The target is phosphinothricin acetyltransferase from Weissella soli.

Target sequence: MTIRLATKADIPVMMDIYNQAVVRQGITADLTPKTLANREAWFAEHENDEQHPLFAYVNEAGMVVGYGYLGSFIDREGYDQVAELSYYFDHAAQGQGYGTKMVDWLINKALDLHYRKLIAIVAAGNVPSGKILSKFEFTLKGLLPEVMYTGAQFVDVEYWYLDISDRIWD

Starting binder sequence: MEELKKKLKEIVDEVLEDKDLTPDERYAILFTRAYPLFEASEEGRKIYFKYRQKLSLAYKELAYYPDDPEIRKEFDEFVEEIFGQ

Here is the predicted structure of the unmutated complex.
């Protein structure tokens, strides 16, 4: 397996993986599948921003099975040293430890980029993500009740927090 | 797998006949209706995992060129290929 920077060739598979999460509901706040043009624009934002890198997860057969990235938590200068951590995996590939390896990778990249804090924003029904984050000592620091519509119901949104400011890694 | 193939072609027919949809709406509806058909069985999930990128791109082409008979023909041939006919 290999985690590497995503390339333009990965955009269709990353789009499909994201749209699986959209259709399954309760994972992302988007309700309608994203188009290729939308994902091309999204990729260009990451490609042009070394502080918000986007990575593809390639399995041993050479297939992209997921992706993860560091993004802006809040787009204001005072939050420049805080990143939001996000990742998505093909539903058929879930339950094989890939998410755990991606979170570890993203934490190490956040250290390389001199981030002080990491935030993960998770819908309350997304139990596998909470279990992964807990392994890396993320703690639940906020809960906004019933703020996210899933297409069927309103669910809570959880803010998971990790302080990496005291870590020297490398 | 014949039933999945038949239902998939029926979904495409229904979506492309609705001329009030925009291309983005057609794509979204195609994906939303078709994906659960593949998820309904282990066999369908294996086919989807193998061909997911090509399927998503095919839905985009159908959605943006709903009246192009060559694009529809290519899709139908692709469907026959992935279901082993």
């Amino acid at each position: 397996m290999t985690i590497r920077l995503a390339t333009k060739a990965d955009i269709p598979v990353m789009m499909d993986i994201y749209n699986q999460a959209v259709v399954r509901q309760g994972i992302t706040a988007d309700l309608t599948p994203k188009t290729l043009a939308n994902r091309e624009a999204w990729f260009a934002e990451h490609e042009n921003d070394e502080q918000h890198p986007l990575f593809a997860y390639v399995n041993e057969a050479g297939m992209v099975v997921g992706y993860g990235y560091l993004g802006s938590f809040i787009d204001r200068e005072g939050y420049d040293q805080v990143a939001e951590l996000s990742y998505y995996f093909d539903h058929a590939a879930q339950g094989q430890g890939y998410g755990t390896k991606m979170v570890d990778w993203l934490i190490n990249k956040a250290l390389d980029l001199h981030y002080r804090k990491l935030i993960a924003i998770v819908a309350a029904g997304n139990v596998p993500s909470g279990k992964i984050l807990s392994k890396f000592e993320f703690t639940l620091k906020g809960l906004l009740p019933e703020v996210m519509y899933t297409g069927a119901q309103f669910v809570d949104v959880e803010y998971w927090y990790l302080d990496i400011s005291d870590r020297i890694w490398d | 797998m014949e039933e999945l193939k038949k239902k998939l072609k029926e979904i495409v027919d229904e979506v492309l006949e609705d001329k009030d949809l925009t291309p983005d709406e057609r794509y979204a509806i195609l994906f939303t209706r078709a994906y659960p058909l593949f998820e309904a069985s282990e066999e369908g999930r294996k086919i989807y995992f193998k061909y997911r990128q090509k399927l998503s791109l095919a839905y985009k082409e159908l959605a943006y060129y709903p009246d192009d008979p060559e694009i529809r023909k290519e899709f139908d041939e692709f469907v026959e290929e992935i279901f082993g006919q």

All structures and changes in binding described here are computed predictions, not laboratory measurements.

## Candidate 1: K60->N

The binder is changed by K60->N, and the predicted result is enhanced binding. Position 60 lies in the binder's third helix, where lysine packs against the target's L36. Asparagine keeps that contact with a shorter, uncharged side chain. It may be a better neighbor for a leucine, but the contacts themselves do not explain the gain. The mutation is kept, and this candidate becomes the parent, the design on which further mutations are made.

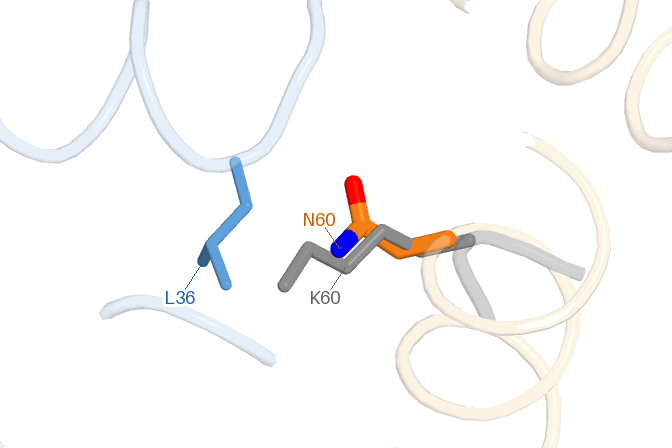
Binder mutation K60->N beside target L36, with the old side chain in gray, the new one in orange and target residues in blue. Here and below, any dashes link polar atoms that lie close in one sampled model; the text follows the consensus of the predictions, so the two can differ.

## Candidate 2: F49->L

If you make F49->L in the parent, predicted binding goes down. In the third helix, F49 spreads its ring across the target's M63, V65, D90 and A92. Leucine reaches only M63. Elsewhere, binder R52 gains a salt bridge to target D16 but leaves V13, binder F31 picks up D16, and binder E39 loses its salt bridge to target R24. The likely lesson is that being hydrophobic is not enough here: the side chain also needs the breadth to cover the patch. F49 stays.

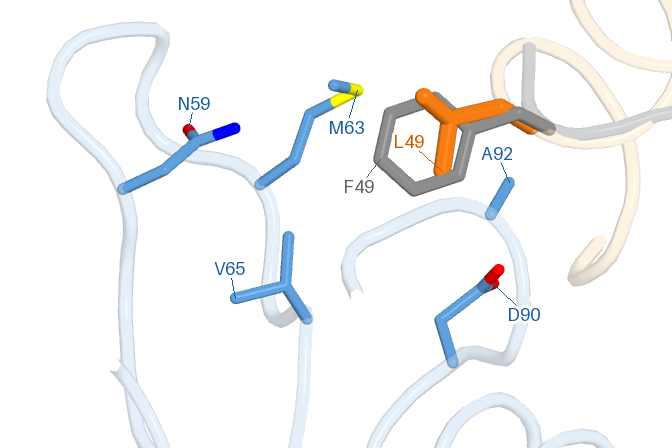
Binder mutation F49->L with target N59, M63, V65, D90 and A92.

## Candidate 3: R52->H

If the binder takes on R52->H, its engagement with the target is expected to be impaired. One turn along from F49, R52 packs against the target's V13 and D16, donates a hydrogen bond to the backbone of V64 and forms a salt bridge with D90. Histidine still touches D16 and makes hydrogen bonds to D16 and D90, but the salt bridge and the links to V13 and V64 disappear.

Histidine is shorter than arginine and mostly uncharged at neutral pH, which probably makes it a poorer partner for this acidic site. New packing by the binder's F31, P36 and Y48 does not make up the difference, and R52 is retained.

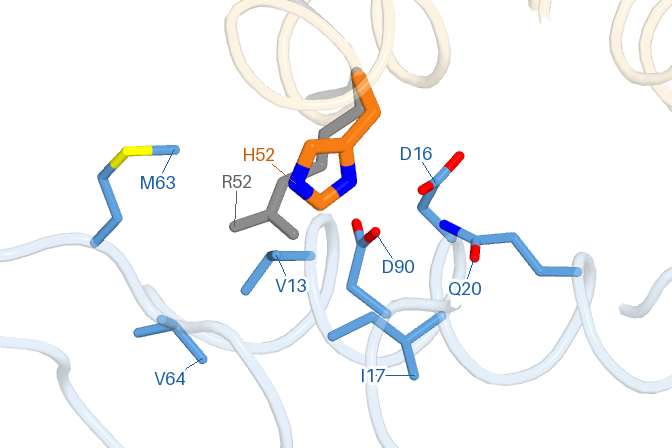
Binder mutation R52->H with target V13, D16, I17, Q20, M63, V64 and D90.

## Candidate 4: Y48->R

With Y48->R, predicted binding rises sharply. Y48, also in the third helix, packs against the target's D16 and forms a hydrogen bond to it. Arginine instead makes salt bridges with D16 and D90. In the second helix, binder Y35 gains hydrogen bonds to target Q20 and R24, and binder F31 comes to rest against D16.

A tyrosine hydroxyl can bond to a carboxylate but cannot offset its charge. Arginine brings both hydrogen bond donors and a positive charge on a long, flexible arm, a plausible reason for so large a gain. This candidate becomes the parent.

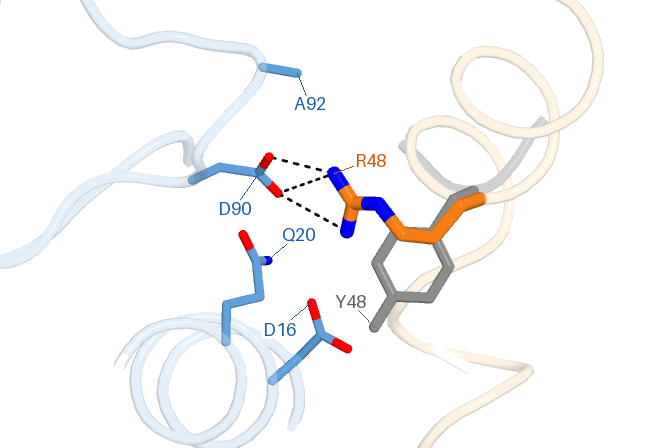
Binder mutation Y48->R with target D16, Q20, D90 and A92.

## Candidate 5: Y27->F

The Y27->F variant is set against the parent, and its predicted binding is superior. Y27, in the second helix, makes a hydrogen bond to the target's N19 and lies against K34 and T35 in a target loop. Removing the hydroxyl gives up that bond, but the ring now packs on P33 as well. Binder N60 also gains a hydrogen bond to the backbone of target L36, while binder Y35 loses its bond to Q20.

A hydrogen bond at an interface replaces bonds to water, so its net value can be small. Here, closer packing along the loop appears to be worth more. F27 is carried forward.

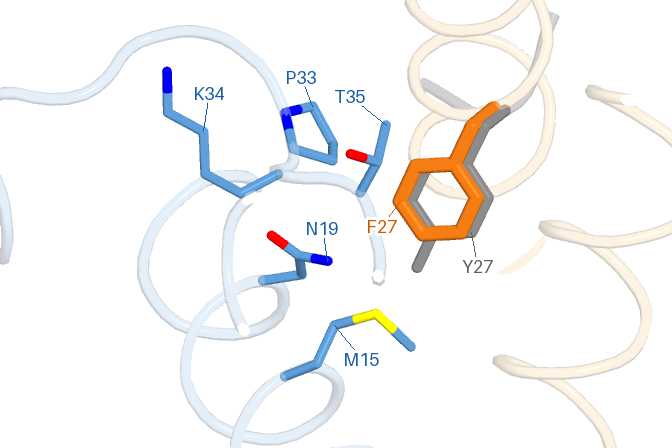
Binder mutation Y27->F with target M15, N19, P33, K34 and T35.

## Candidate 6: P36->F

Changing the binder by P36->F has no net effect on predicted binding. The proline, in the second helix, has no consistent contact with the target. Phenylalanine reaches the target's V23, as does binder T32 in this variant, while binder D24 slips away from target T35. The binder's F31 and Y35 already cover V23, so further packing there may add little. The parent is unchanged.

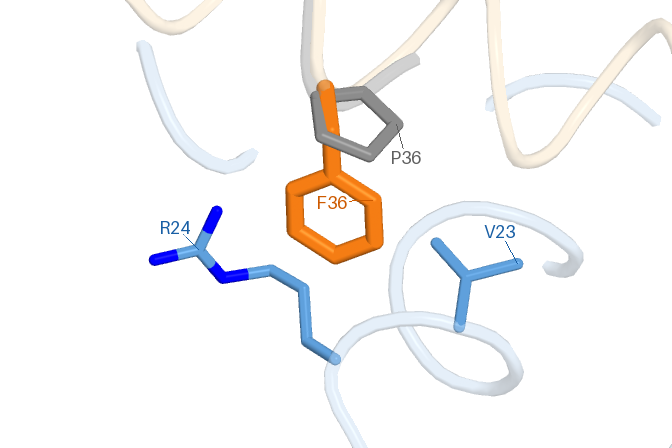
Binder mutation P36->F with target V23 and R24.

## Candidate 7: Y35->L

If you make Y35->L, modelled binding stays about where it was. Y35 packs against Q20, V23 and R24 on a target helix and forms a hydrogen bond to R24. Leucine keeps Q20 and V23 but lets go of R24. Binder T32 gains contact with V23, and binder R48 loses its salt bridge to D90. Unlike position 49, this site tolerates leucine in place of a ring, perhaps because covering Q20 and V23 is its main contribution. With no gain, Y35 remains.

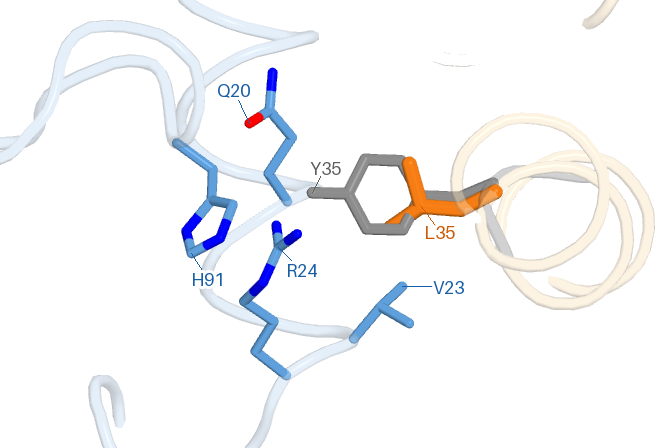
Binder mutation Y35->L with target Q20, V23, R24 and H91.

## Candidate 8: R48->M

If the binder takes on R48->M, its engagement with the target is predicted to be severely impaired. The salt bridges to the target's D16 and D90 vanish, and methionine finds no lasting contact in their place. Methionine is long and flexible like arginine, but it has neither charge nor a hydrogen bond donor. The comparison suggests that arginine's value lies in its charged tip, and R48 is kept.

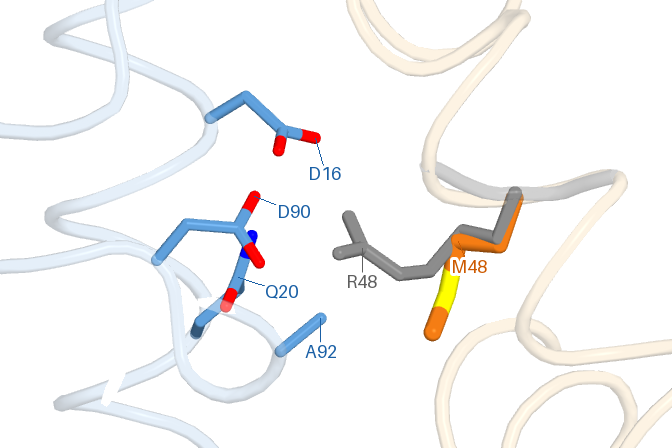
Binder mutation R48->M with target D16, Q20, D90 and A92.

## Candidate 9: E39->A

With E39->A, predicted binding holds steady. E39, in the second helix, forms a salt bridge with the target's R24, which alanine cannot reach. Binder R48 also loses its bridge to D90, as it does in candidate 7.

Salt bridges evidently differ in worth. The pairing with R24 seems dispensable, and because R48 can give up D90 at little apparent cost, D16 may be its more important partner. The parent keeps E39.

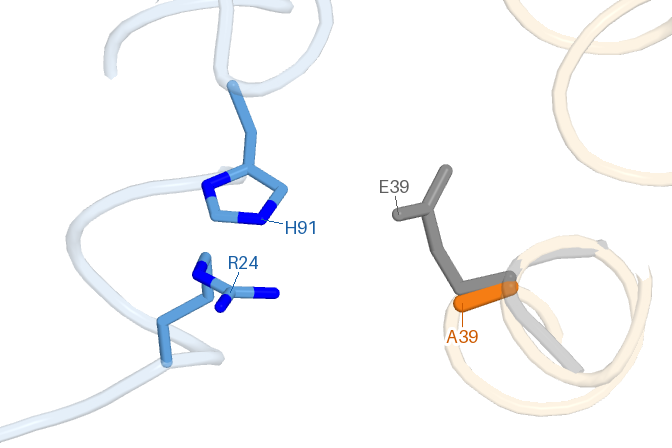
Binder mutation E39->A with target R24 and H91.

## Candidate 10: A28->Y

Compared with the parent, the A28->Y variant shows inferior predicted binding. A28, in the second helix, sits against P33 in the target loop. Tyrosine touches both P33 and T32, while binder D24 loses contact with target T35. That same loss is tolerated in candidate 6, so it is unlikely to be the whole explanation. The bulky ring may crowd a place where helix and loop approach closely. A28 stays.

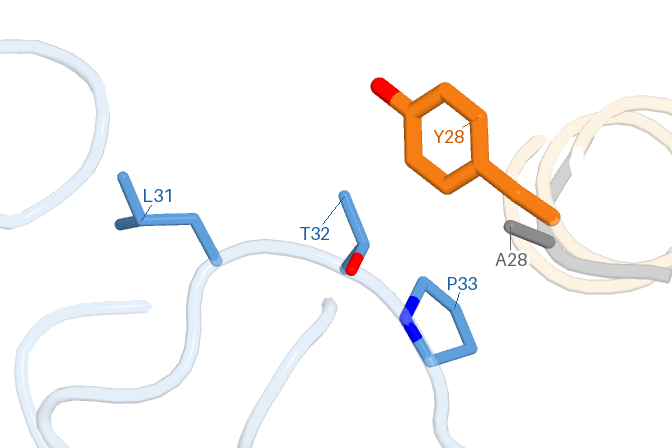
Binder mutation A28->Y with target L31, T32 and P33.

## Candidate 11: F31->L

The binder is changed by F31->L, and a large impairment of binding is predicted. From the second helix, F31 spans the target's helical residues N19, Q20 and V23 and the loop residue P33. Leucine retains only N19 and P33. The effects spread: binder F27 leaves P33, binder R52 stops packing on D16, and binder N60 loses its hydrogen bond to the L36 backbone.

The broad ring probably fills the space between the target's helix and loop, helping to seat both of the binder's contacting helices. F31 is retained.

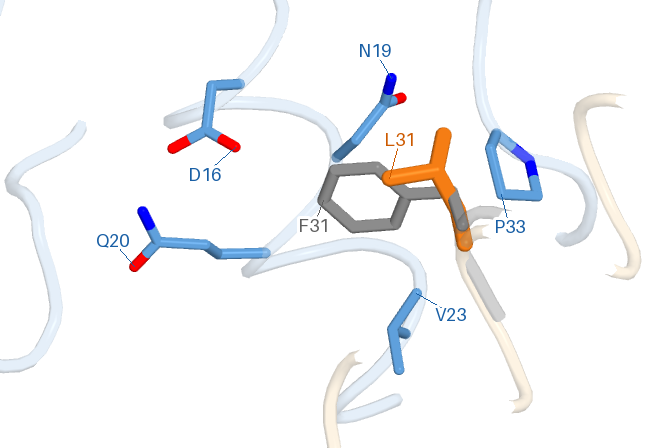
Binder mutation F31->L with target D16, N19, Q20, V23 and P33.

## Candidate 12: Y64->W

If you make Y64->W, binding is expected to stay much the same. Y64, in the third helix, only grazes the target's T35, and the larger tryptophan settles into no regular contact. Binder N60 loses its hydrogen bond to the backbone of target L36, apparently at little cost. Position 64 seems too peripheral for a bigger ring to help, and the mutation is not adopted.

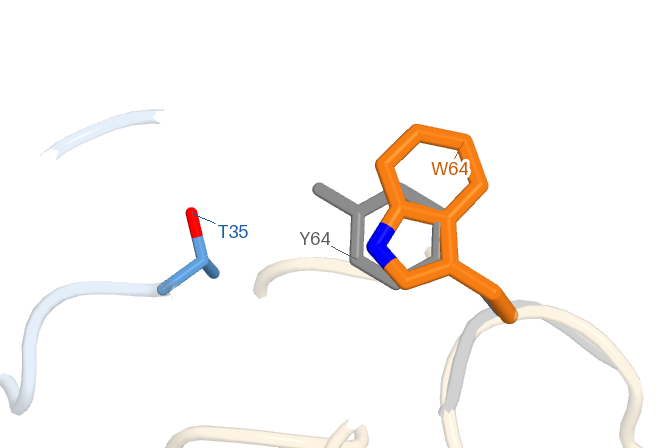
Binder mutation Y64->W with target T35.

## Candidate 13: K50->E

If the binder takes on K50->E, its engagement with the target is predicted to be enhanced. Neither lysine nor glutamate at this position in the third helix makes sustained contact with the target, so the contacts offer no explanation. Reversing the charge could affect the helix itself or longer-range electrostatics, but both ideas are conjecture. This candidate becomes the parent.

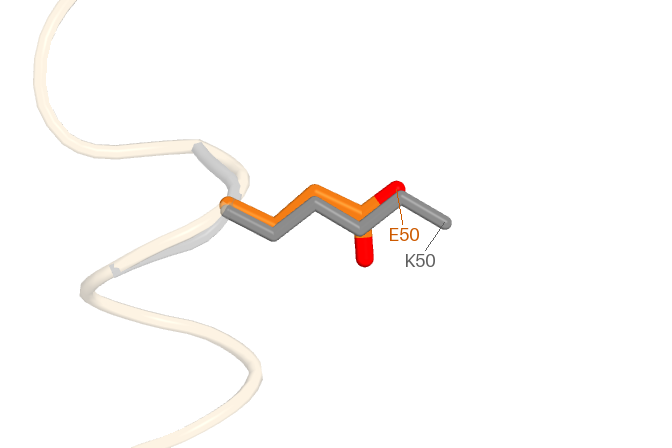
Binder mutation K50->E, with no target residue close enough to be drawn.

## Candidate 14: R48->M

With R48->M, now made in the parent carrying E50, predicted binding falls steeply. As in candidate 8, the salt bridges to the target's D16 and D90 are lost and methionine forms nothing durable instead. The preference for arginine thus survives the nearby charge reversal, and R48 stays.

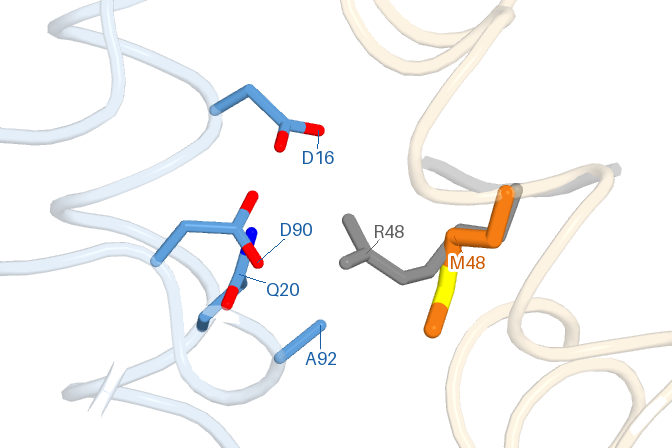
Binder mutation R48->M in the E50 parent, with target D16, Q20, D90 and A92.

## Candidate 15: R48->Y

The R48->Y variant, which restores the starting residue, is set against the parent, and its predicted binding is far inferior. Tyrosine recovers its packing and hydrogen bond with the target's D16 but cannot form salt bridges. Binder F27 gains contact with target M15, while binder L57 loses its packing on target L36 and N60 its bond to that residue's backbone.

This reversal mirrors candidate 4. Both neutral residues tried here, one polar and one nonpolar, fall well short of arginine, which points to positive charge as the deciding feature. R48 is kept.

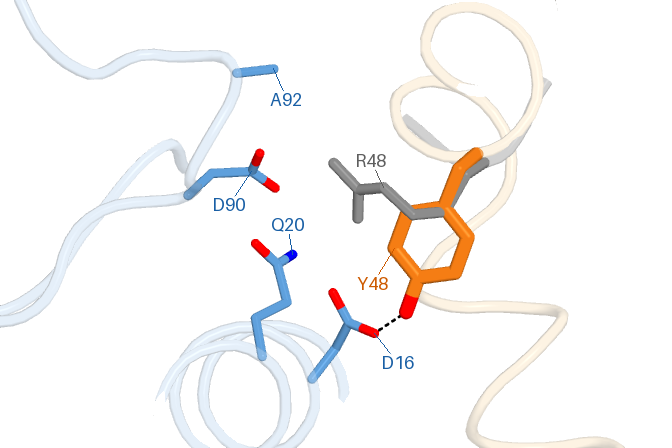
Binder mutation R48->Y with target D16, Q20, D90 and A92.

## Candidate 16: A40->E

Changing the binder by A40->E produces no net effect on computed binding. Position 40, in the second helix, does not engage the target with either side chain. Set beside K50->E, the result shows that adding a glutamate away from the interface does not always help. The parent is unchanged.

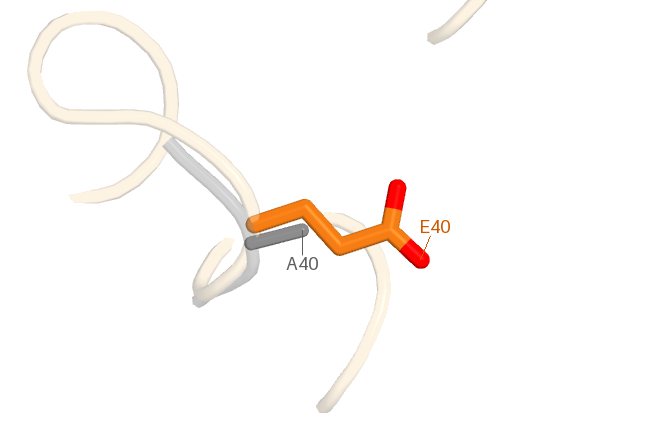
Binder mutation A40->E, with no target residue close enough to be drawn.

## The final design

The best design overall is candidate 13, which carries Y27->F, Y48->R, K50->E and K60->N. Its interface is modelled with confidence, and its predicted binding is far better than that of the starting binder.

Final binder sequence: MEELKKKLKEIVDEVLEDKDLTPDERFAILFTRAYPLFEASEEGRKIRFEYRQKLSLAYNELAYYPDDPEIRKEFDEFVEEIFGQ

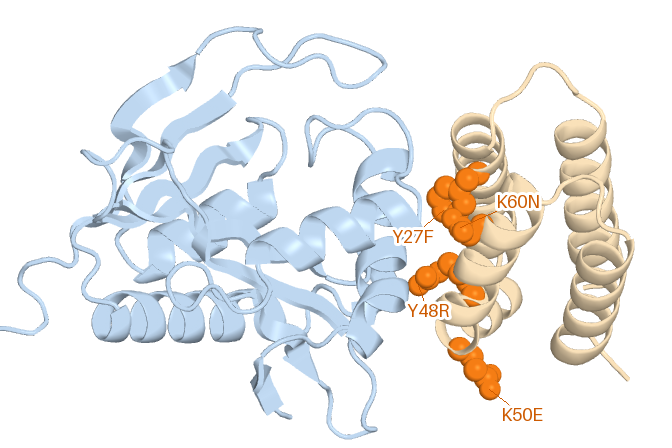
The final complex, with the target in pale blue, the binder in pale orange and the side chains that differ from the start as orange spheres.

## What the target wants

The predictions favor positive charge facing the target's D16 and D90, supplied by arginines at binder positions 48 and 52. They also favor broad aromatic rings at position 31, between target V23 and P33, and at position 49, over target M63 and A92. Along the target's P33 to T35 loop, they prefer phenylalanine to tyrosine at binder position 27 and a small alanine at 28. N60, beside target L36, and E50, away from the interface, are favored for less clear reasons.

Binder positions 35, 36, 39, 40 and 64 tolerate the substitutions tried without any predicted gain. The changes to avoid, according to the predictions, are replacing either arginine with a neutral residue, shrinking F31 or F49 to leucine, and placing a bulky ring at position 28.